The starting design was a 65-residue minibinder of three helices, set against a bacterial peptide-methionine (R)-S-oxide reductase.

Target sequence: MLLEFVRRLNVTALALLLACAAGVSCDSAKPNQAESARIQTKLEAIPLDQKVQFTNDEWKYILTGRQYYVLRRGGTELPFANAYWHTHEKGIYFCAACANPLFNSDAKYDSGTGWPSFWQPIAGNAVSAANHSSFGGGTEITCARCGSHLGHVFDDGPKPTGLRYCMNSAALKFVKVVGN

Starting binder sequence: MDEAYRRAFEELRELFFEVYGIDPTFTDEEFRELRRLIRRSDPNDPDSPAQKFLRRVAKRYRRRR

In silico complex, binder last:
């Protein structure tokens, strides 16, 4: 534990020392920006069929505060005050963290809850469900590729599945397919 | 190829046919590029990098017709 912590600090300190040795001011060095670029590149290099196992600290470098709150801390957005609750365009919803495909717009419906709702994921292996219900009766749904929190599934949805995947908009990135 | 990605390819092709009347064949390189652009794209911006990329794909297939 302590030795692992010291080794991680030493790697960070070495990068700062190298920047200082190259004539760059240590107080002007932007290890967050350089680290963000490095982690972004690492994410983009991972094959489509491989899981992403980043630490929360790594995710924090490349997610917005809102995205991190939802995806990594399990937060829930306010109803009717999120990006996709009333979206009707055709397209695909991807995981905002790892870009795993999650939902097709054809499964989206207006549930009246103020969050985007879907009656099924794009594929059975796109998401993972917890083994038991969370507080409030829903079952936690996570991205199957990176494990990030997305929202909850309920059994009060429409045919054909009877399921309501109630997702946080900040956990999703919508790519619409529109003419023009 | 992962089932979720295979389904995403199929759904994108279906959406392109429905919207543009074309049937594109997405390469692994094209899907990898889309994935890279998604995280940098504002979904409310019609000129986001992902939206521009999709329009370039559509334009290419229309010229082949």
């Amino acid at each position: 534990m302590l030795l692992e912590f010291v080794r991680r600090l030493n790697v960070t300190a070495l990068a700062l020392l190298l920047a200082c040795a190259a004539g760059v001011s240590c107080d002007s060095a932007k290890p967050n920006q350089a680290e963000s670029a490095r982690i972004q590149t690492k994410l983009e290099a991972i094959p489509l069929d491989q899981k992403v196992q980043f630490t929360n600290d790594e995710w924090k470098y490349i997610l917005t505060g809102r995205q991190y709150y939802v995806l990594r801390r399990g937060g829930t957005e306010l109803p009717f005050a999120n990006a996709y609750w009333h979206t009707h365009e055709k397209g695909i919803y991807f995981c905002a963290a790892c870009a795993n495909p999650l939902f097709n717009s054809d499964a989206k419906y207006d549930s009246g809850t103020g969050w985007p709702s879907f009656w099924q994921p794009i594929a059975g292996n796109a998401v993972s469900a917890a083994n038991h219900s969370s507080f409030g009766g829903g079952t936690e749904i996570t991205c199957a590729r990176c494990g990030s929190h997305l929202g909850h599934v309920f059994d009060d949805g429409p045919k054909p599945t009877g399921l309501r995947y109630c997702m946080n908009s900040a956990a999703l990135k919508f790519v619409k397919v529109v003419g023009n | 190829m992962d089932e979720a990605y295979r389904r995403a390819f199929e759904e994108l092709r279906e959406l392109f046919f429905e919207v543009y009347g074309i049937d594109p064949t997405f390469t692994d390189e094209e899907f990898r590029e889309l994935r890279r652009l998604i995280r940098r794209s504002d979904p409310n911006d019609p000129d986001s990098p992902a939206q521009k990329f999709l329009r370039r794909v559509a334009k290419r297939y229309r010229r082949r017709r």

Helix 1 ran from target N125 and P101 across I92 to K90 and V177. Helix 2 lay against target L48, F94 and V175 and reached L43, while helix 3 met target V175 and K176. All structures and binding effects described here came from computation, not experiment. Each variant was made from, and compared with, the best design so far, called the parent. Changes always refer to binder residues.

## Variant 1

The changes were A4->V, L15->F and D42->E. In helix 1, A4 had contacted target N125 and A126, and L15 had rested on target K90, G91 and V177. Loop residue D42 had only grazed target K173.

The combination was a predicted gain for binding and became the parent. V4 added contact with target P101, F15 extended to target N104 and D106, and E42 remained marginal. The larger nonpolar side chains probably covered more surface, although their contributions could not be separated.

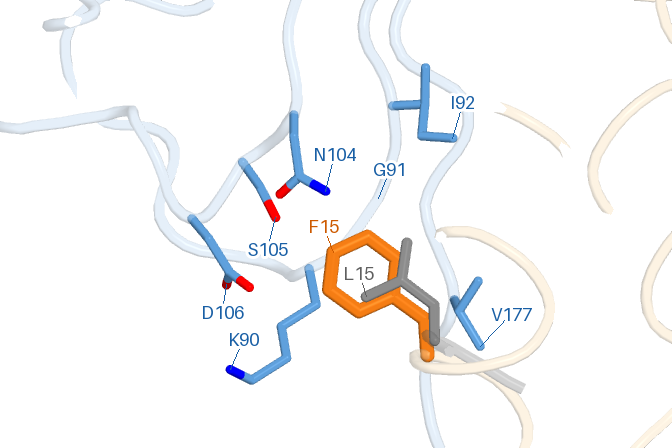
L15->F beside target K90, G91, N104, D106 and V177, with the old side chain gray, the new one orange and target residues blue. Here and below, any dashes link polar atoms that lie close in one sampled model; the text goes by what most predictions agree on, which may be fewer bonds.

## Variant 2

This variant carried R39->P, R40->Y and E42->Q. In helix 2, R39 had lain against target L43 and hydrogen-bonded to the backbone of target I62 and A97. R40 had no consistent contact, and E42 had brushed target K173.

With these changes, predicted binding was far weaker, and the parent stayed. No reliable placement on the target emerged. Proline cannot make arginine's hydrogen bonds and disrupts helices, making position 39 the likeliest cause.

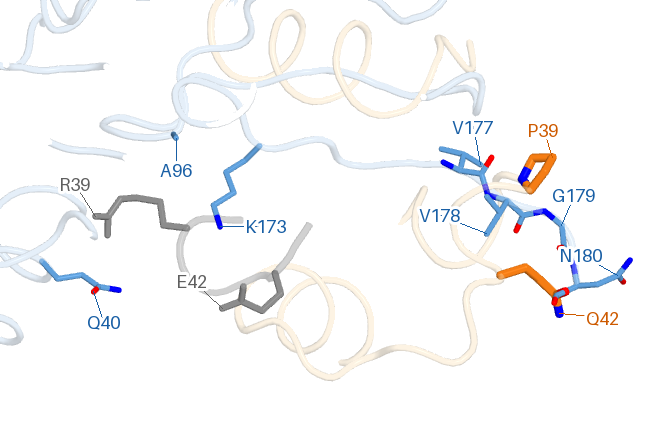
R39->P and E42->Q overlaid on the parent's pose, near target Q40, A96 and K173.

## Variant 3

E3->W and Y5->G in helix 1 were combined with A50->L in helix 3. Y5 had rested on target L48 and P101, while E3 and A50 had only skimmed target N125 and V175, respectively.

Predicted affinity stayed about the same, and the parent was kept. W3 lay against target D49 and R145, and L50 against target V175, but G5 made no lasting contact. The added packing may have offset the loss of the tyrosine ring.

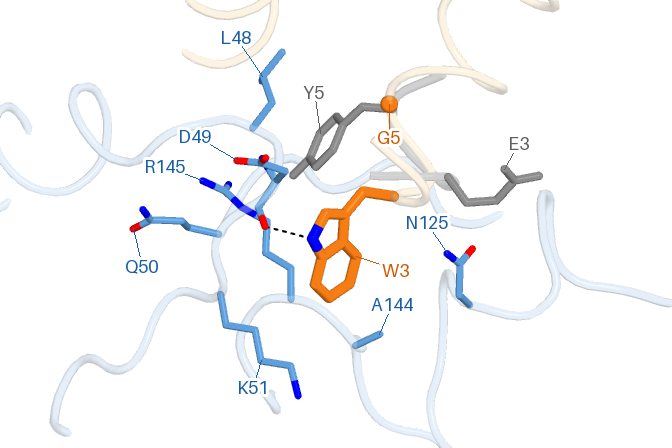
E3->W and Y5->G near target L48, D49, N125 and R145, with the old binder overlaid on the new pose.

## Variant 4

The changes were Y20->F and R40->I. Y20, in helix 1, had contacted target V177 and hydrogen-bonded to the backbone of target V178. R40 had no regular partner on the target.

The pair was a predicted loss for binding and was dropped. F20 lay along target V177, V178 and G179 but lacked a hydroxyl to bond with, while I40 stayed clear of the target. The missing hydroxyl may have mattered, though an indirect effect from position 40 remained possible.

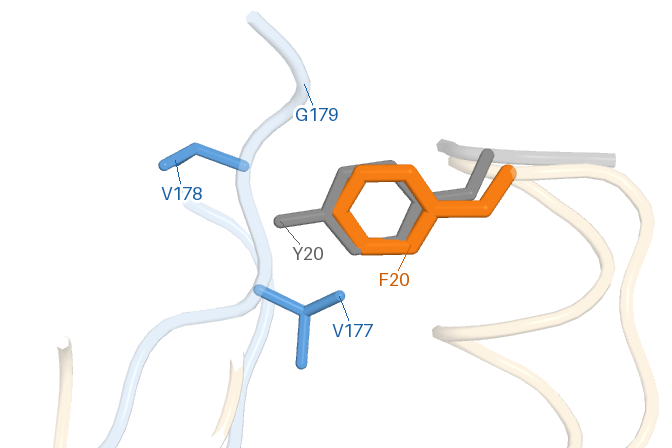
Y20->F beside target V177, V178 and G179.

## Variant 5

V4->R was paired with R35->L. V4 had touched target P101, N125 and A126. R35, in helix 2, had contacted target L48 and A99 and bonded to the backbone of target C98, with its charge close to target R145.

With this pair, modelled binding came out stronger, giving a new parent. R4 kept the valine's contacts and hydrogen-bonded to target N100 and the backbone of target N125. L35 settled against target L48, F94 and A99. Arginine plausibly suited the polar loops, while leucine fitted a nonpolar patch and removed a charge repulsion. Either could have driven the gain.

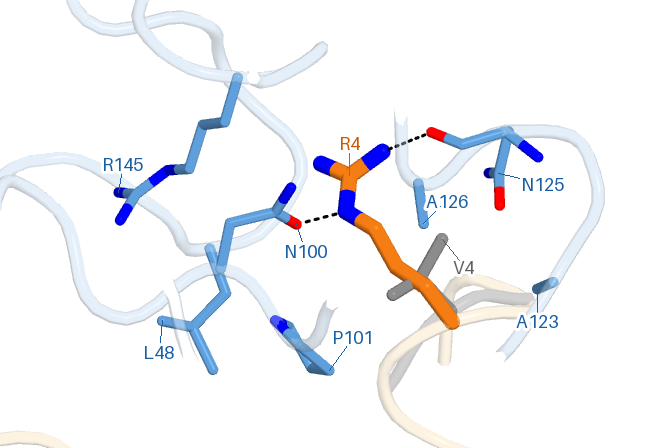
V4->R among target N100, P101, N125 and A126.

## Variant 6

This variant combined R4->A, R39->A and R40->V. R4 had bonded to target N100 and N125, and R39 to the backbone of target I62 and A97. In this parent, R40 had formed a salt bridge with target E44.

Predicted affinity fell sharply, and the changes were discarded. The binder could not be placed with confidence. Earlier designs had docked with alanine at position 4 or isoleucine at position 40, so suspicion fell mainly on the loss of R39.

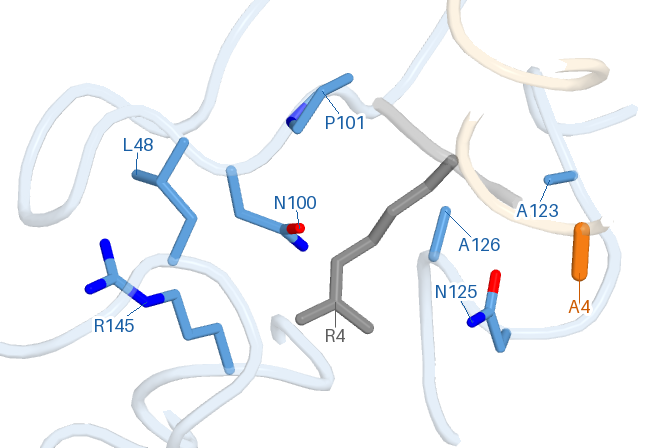
R4->A overlaid on the parent's pose, near target N100, P101, N125 and A126.

## Variant 7

The changes were A8->I and R62->L. A8, in helix 1, had sat against target P101, and R62, in the binder's tail, had scarcely reached target N180.

The pair was a large predicted loss and was not kept. No dependable binding arrangement was found. A branched isoleucine may have been too bulky for the space against target P101, although it was not tested alone.

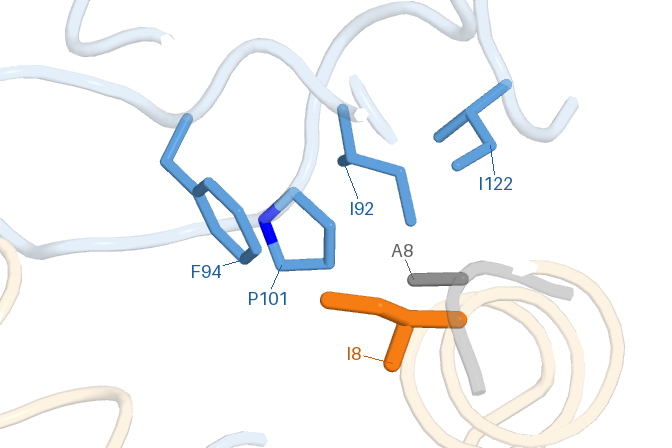
A8->I near target I92, F94, P101 and I122.

## Variant 8

D2->A was combined with Q51->I. D2, near the binder's amino terminus, had hydrogen-bonded to target N125. Q51, in helix 3, had rested on target K176 and bonded to its backbone.

With these changes, computed binding was stronger, and the variant became the parent. The A2 backbone bonded to target D49, and I51 lay against target V178. Binder L12 regained contact with target I92, while Y20 lost its bond to target V178. Nonpolar packing at position 51, or removal of an acid near target D49, could have explained the gain.

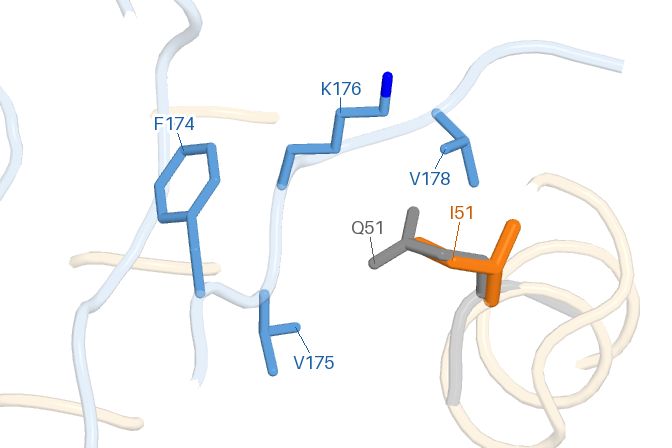
Q51->I beside target V175, K176 and V178.

## Variant 9

This variant carried E11->A, F15->M and Y61->A. In helix 1, E11 had hydrogen-bonded to target N104 and touched target I122, while F15 had covered target K90, G91, I92, N104, D106 and V177. Y61 had no persistent target contact.

Predicted affinity went down, and the parent was retained. A11 only grazed target I92 and N104, and M15 kept just target K90, G91 and V177. Both changes loosened contact around target N104, which probably accounted for the decline.

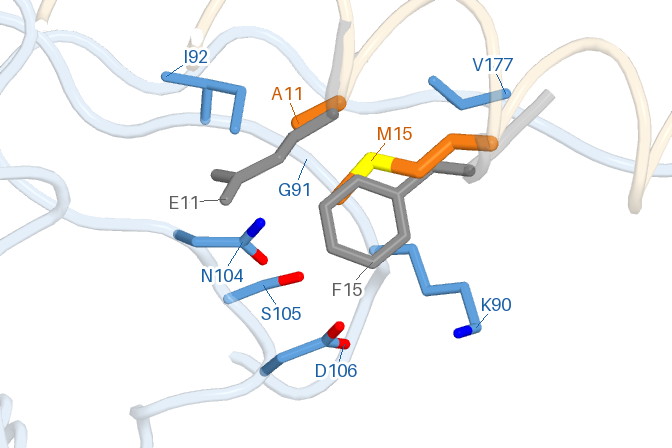
F15->M and E11->A near target K90, I92, N104, D106 and V177.

## Variant 10

F15->M was paired with I51->Q, a return to the starting residue. F15 had spanned the target surface from K90 to N104 and D106, and I51 had leaned on target V178.

The pair was a predicted setback for binding and was rejected. Q51 recovered its bond to the backbone of target K176, but M15 again missed target I92, N104 and D106. With E11 intact, the result suggested that the ring at position 15, the isoleucine at position 51, or both were useful.

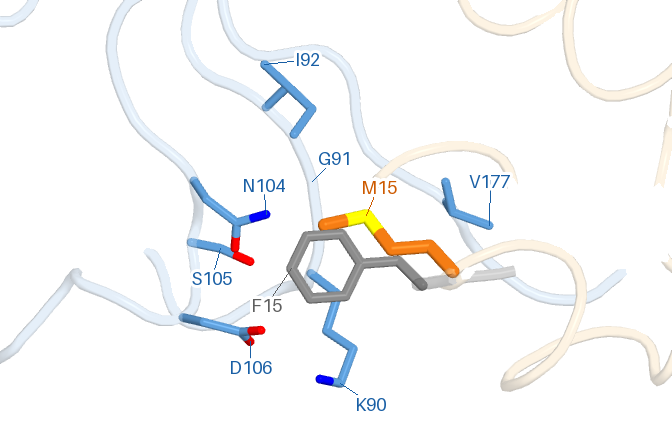
F15->M near target K90, G91, I92, N104, D106 and V177.

## Variant 11

The changes were I38->S and I51->V. I38, in helix 2, had nestled against target F94, K173 and V175, and I51 against target V178.

With both shortened, predicted binding was much weaker, so the parent stood. The model gave no trustworthy complex. Because position 51 had accommodated even glutamine, the likelier cause was a small polar serine leaving the nonpolar patch at target F94 and V175 uncovered.

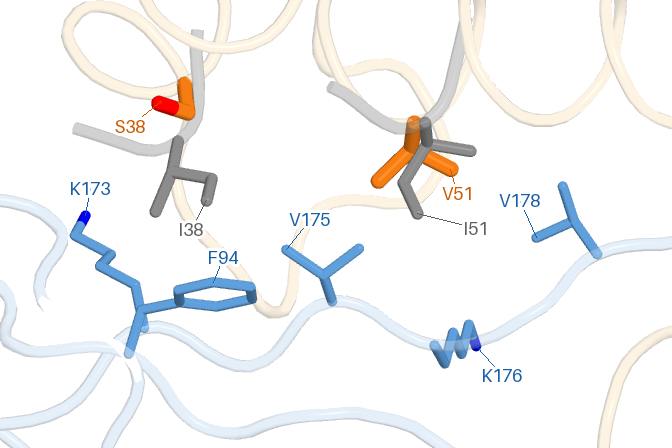
I38->S and I51->V overlaid on the parent's pose, near target F94, K173, V175 and V178.

## Variant 12

R13->K and F16->I both lay in helix 1. R13 had made no regular target contact, whereas F16 had rested on target V177.

Predicted affinity dropped steeply, and neither change was kept. K13 remained out of contact, I16 hardly reached target V177, and binder Y20 no longer packed against target V177 or V178. The F16 ring may have both covered target V177 and supported the neighboring tyrosine.

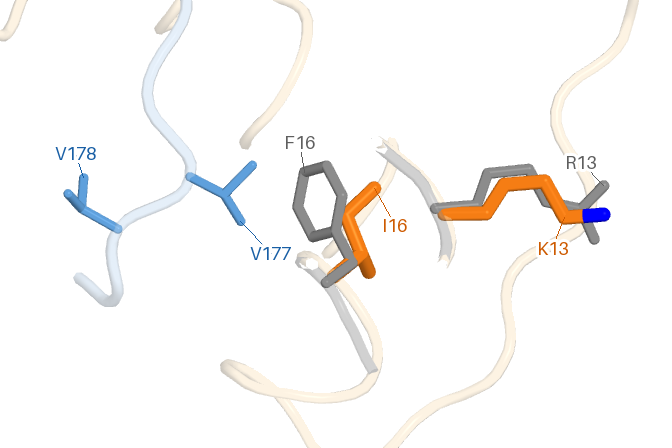
F16->I and R13->K, with target V177 and V178.

## Variant 13

This variant combined Y20->W and K59->R. Y20 had lain along target V177, V178 and G179, now bonding to the backbone of G179. K59, in helix 3, had touched target N180.

The pair was a large predicted loss for binding and was set aside. W20 bonded to the backbone of target V178 and contacted target G179 and N180, but left V177. R59 held no contact, and binder F15 lost target I92. The larger ring may have unsettled helix 1, so a backbone hydrogen bond alone was apparently insufficient.

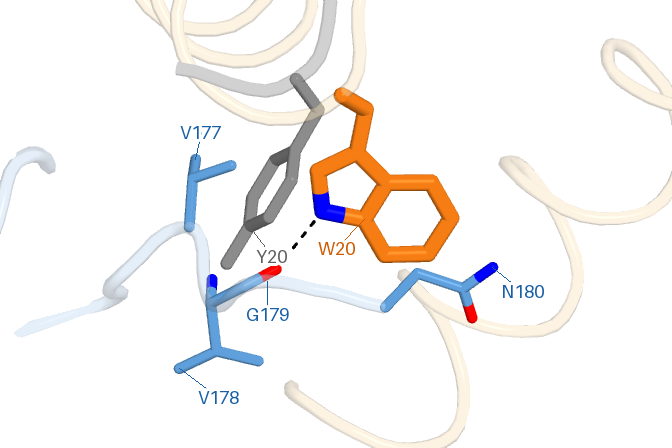
Y20->W beside target V177, V178, G179 and N180.

## Variant 14

The changes were F16->I, Y20->F and I22->V. F16 and Y20 had shared target V177, with Y20 also reaching target V178 and bonding to G179. Loop residue I22 had no stable target contact.

With these changes, modelled binding was far weaker, and the parent remained. No convincing docked structure resulted. F16->I had also been present in variant 12, which pointed to a need for that ring without isolating it.

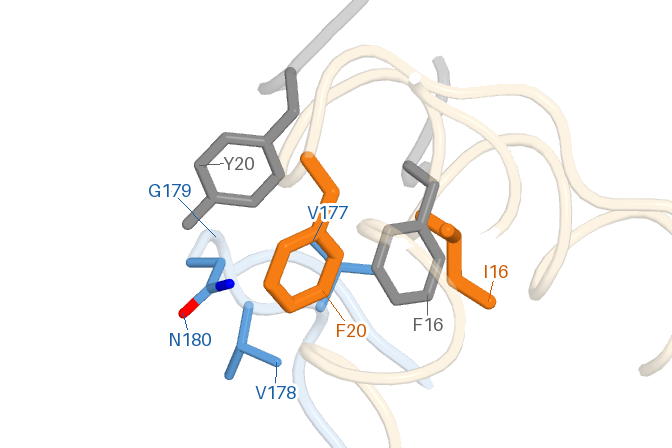
Y20->F and F16->I overlaid on the parent's pose, near target V177, V178, G179 and N180.

## Variant 15

This variant carried F15->M, Y20->F and I51->Q. F15 had covered the patch around target I92 and N104, Y20 had bonded to target G179, and I51 had contacted target V178.

Predicted affinity decreased, and the variant was not adopted. M15 again covered less surface, F20 kept the tyrosine's packing without its hydrogen bond, and Q51 bonded to the backbone of target K176. Variant 10 had declined with Y20 intact, so no separate cost could be assigned to the hydroxyl.

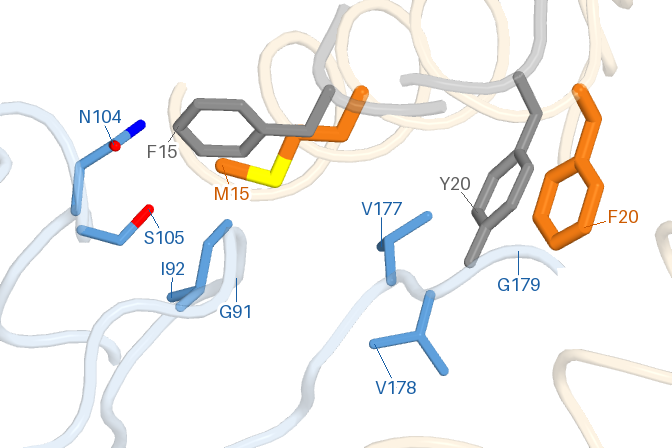
F15->M and Y20->F near target G91, I92, N104, V177, V178 and G179.

## Variant 16

E11->L, R39->H and R55->L placed a change in each helix. E11 had bonded to target N104, and R39 to target Q40 and the backbone of target I62 and A97. R55 had rested on target V178.

The combination was a large predicted loss and was discarded. L11 touched target N104 and I122 without hydrogen bonding, and L55 only brushed target V178. H39 contacted target Q40 and L43, and its backbone bonded to target K173, but the arginine's bonds were gone. Histidine was probably too short to replace them, although the other changes may have contributed.

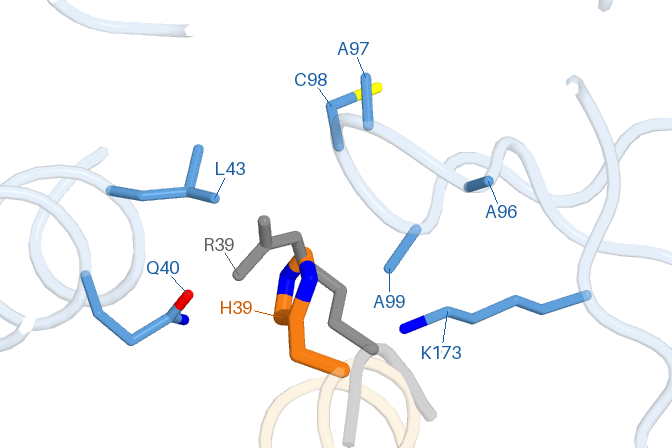
R39->H near target Q40, L43, A97 and K173.

## The resulting design

Variant 8 was the best overall, with a confidently modelled interface and far stronger predicted binding than the start. It carried D2->A, A4->R, L15->F, R35->L, D42->E and Q51->I.

Final binder sequence: MAERYRRAFEELREFFFEVYGIDPTFTDEEFRELLRLIRRSEPNDPDSPAIKFLRRVAKRYRRRR

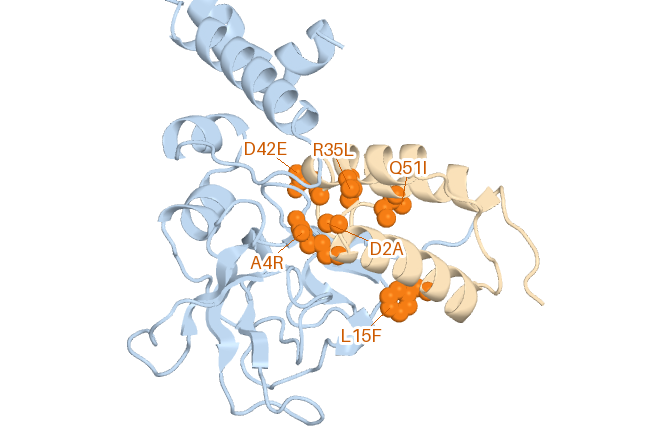
The whole final complex, with the target pale blue, the binder pale orange and side chains that differ from the start shown as orange spheres.

## What the predictions favored

Because changes were always made together, these preferences were inferences. Along binder helix 1, the predictions favored arginine at position 4 for target N100 and N125, a small residue at 8 against target P101, and a hydrogen-bonding glutamate at 11 for target N104. They also favored phenylalanine at 15 across target K90, I92 and N104, phenylalanine at 16 on target V177, and tyrosine at 20 along target V177 to G179.

In helices 2 and 3, they favored aliphatic side chains at 35, 38 and 51, facing target L48, F94, V175 and V178. Arginine at 39 appeared important for reaching the backbone of target I62 and A97, since every variant that replaced it had far weaker predicted binding.

The predictions argued against bulk at binder position 8, loss of the rings at 15 and 16, phenylalanine or tryptophan at 20, and a small polar residue at 38. More tentatively, they disfavored a positive charge at 35, next to target R145.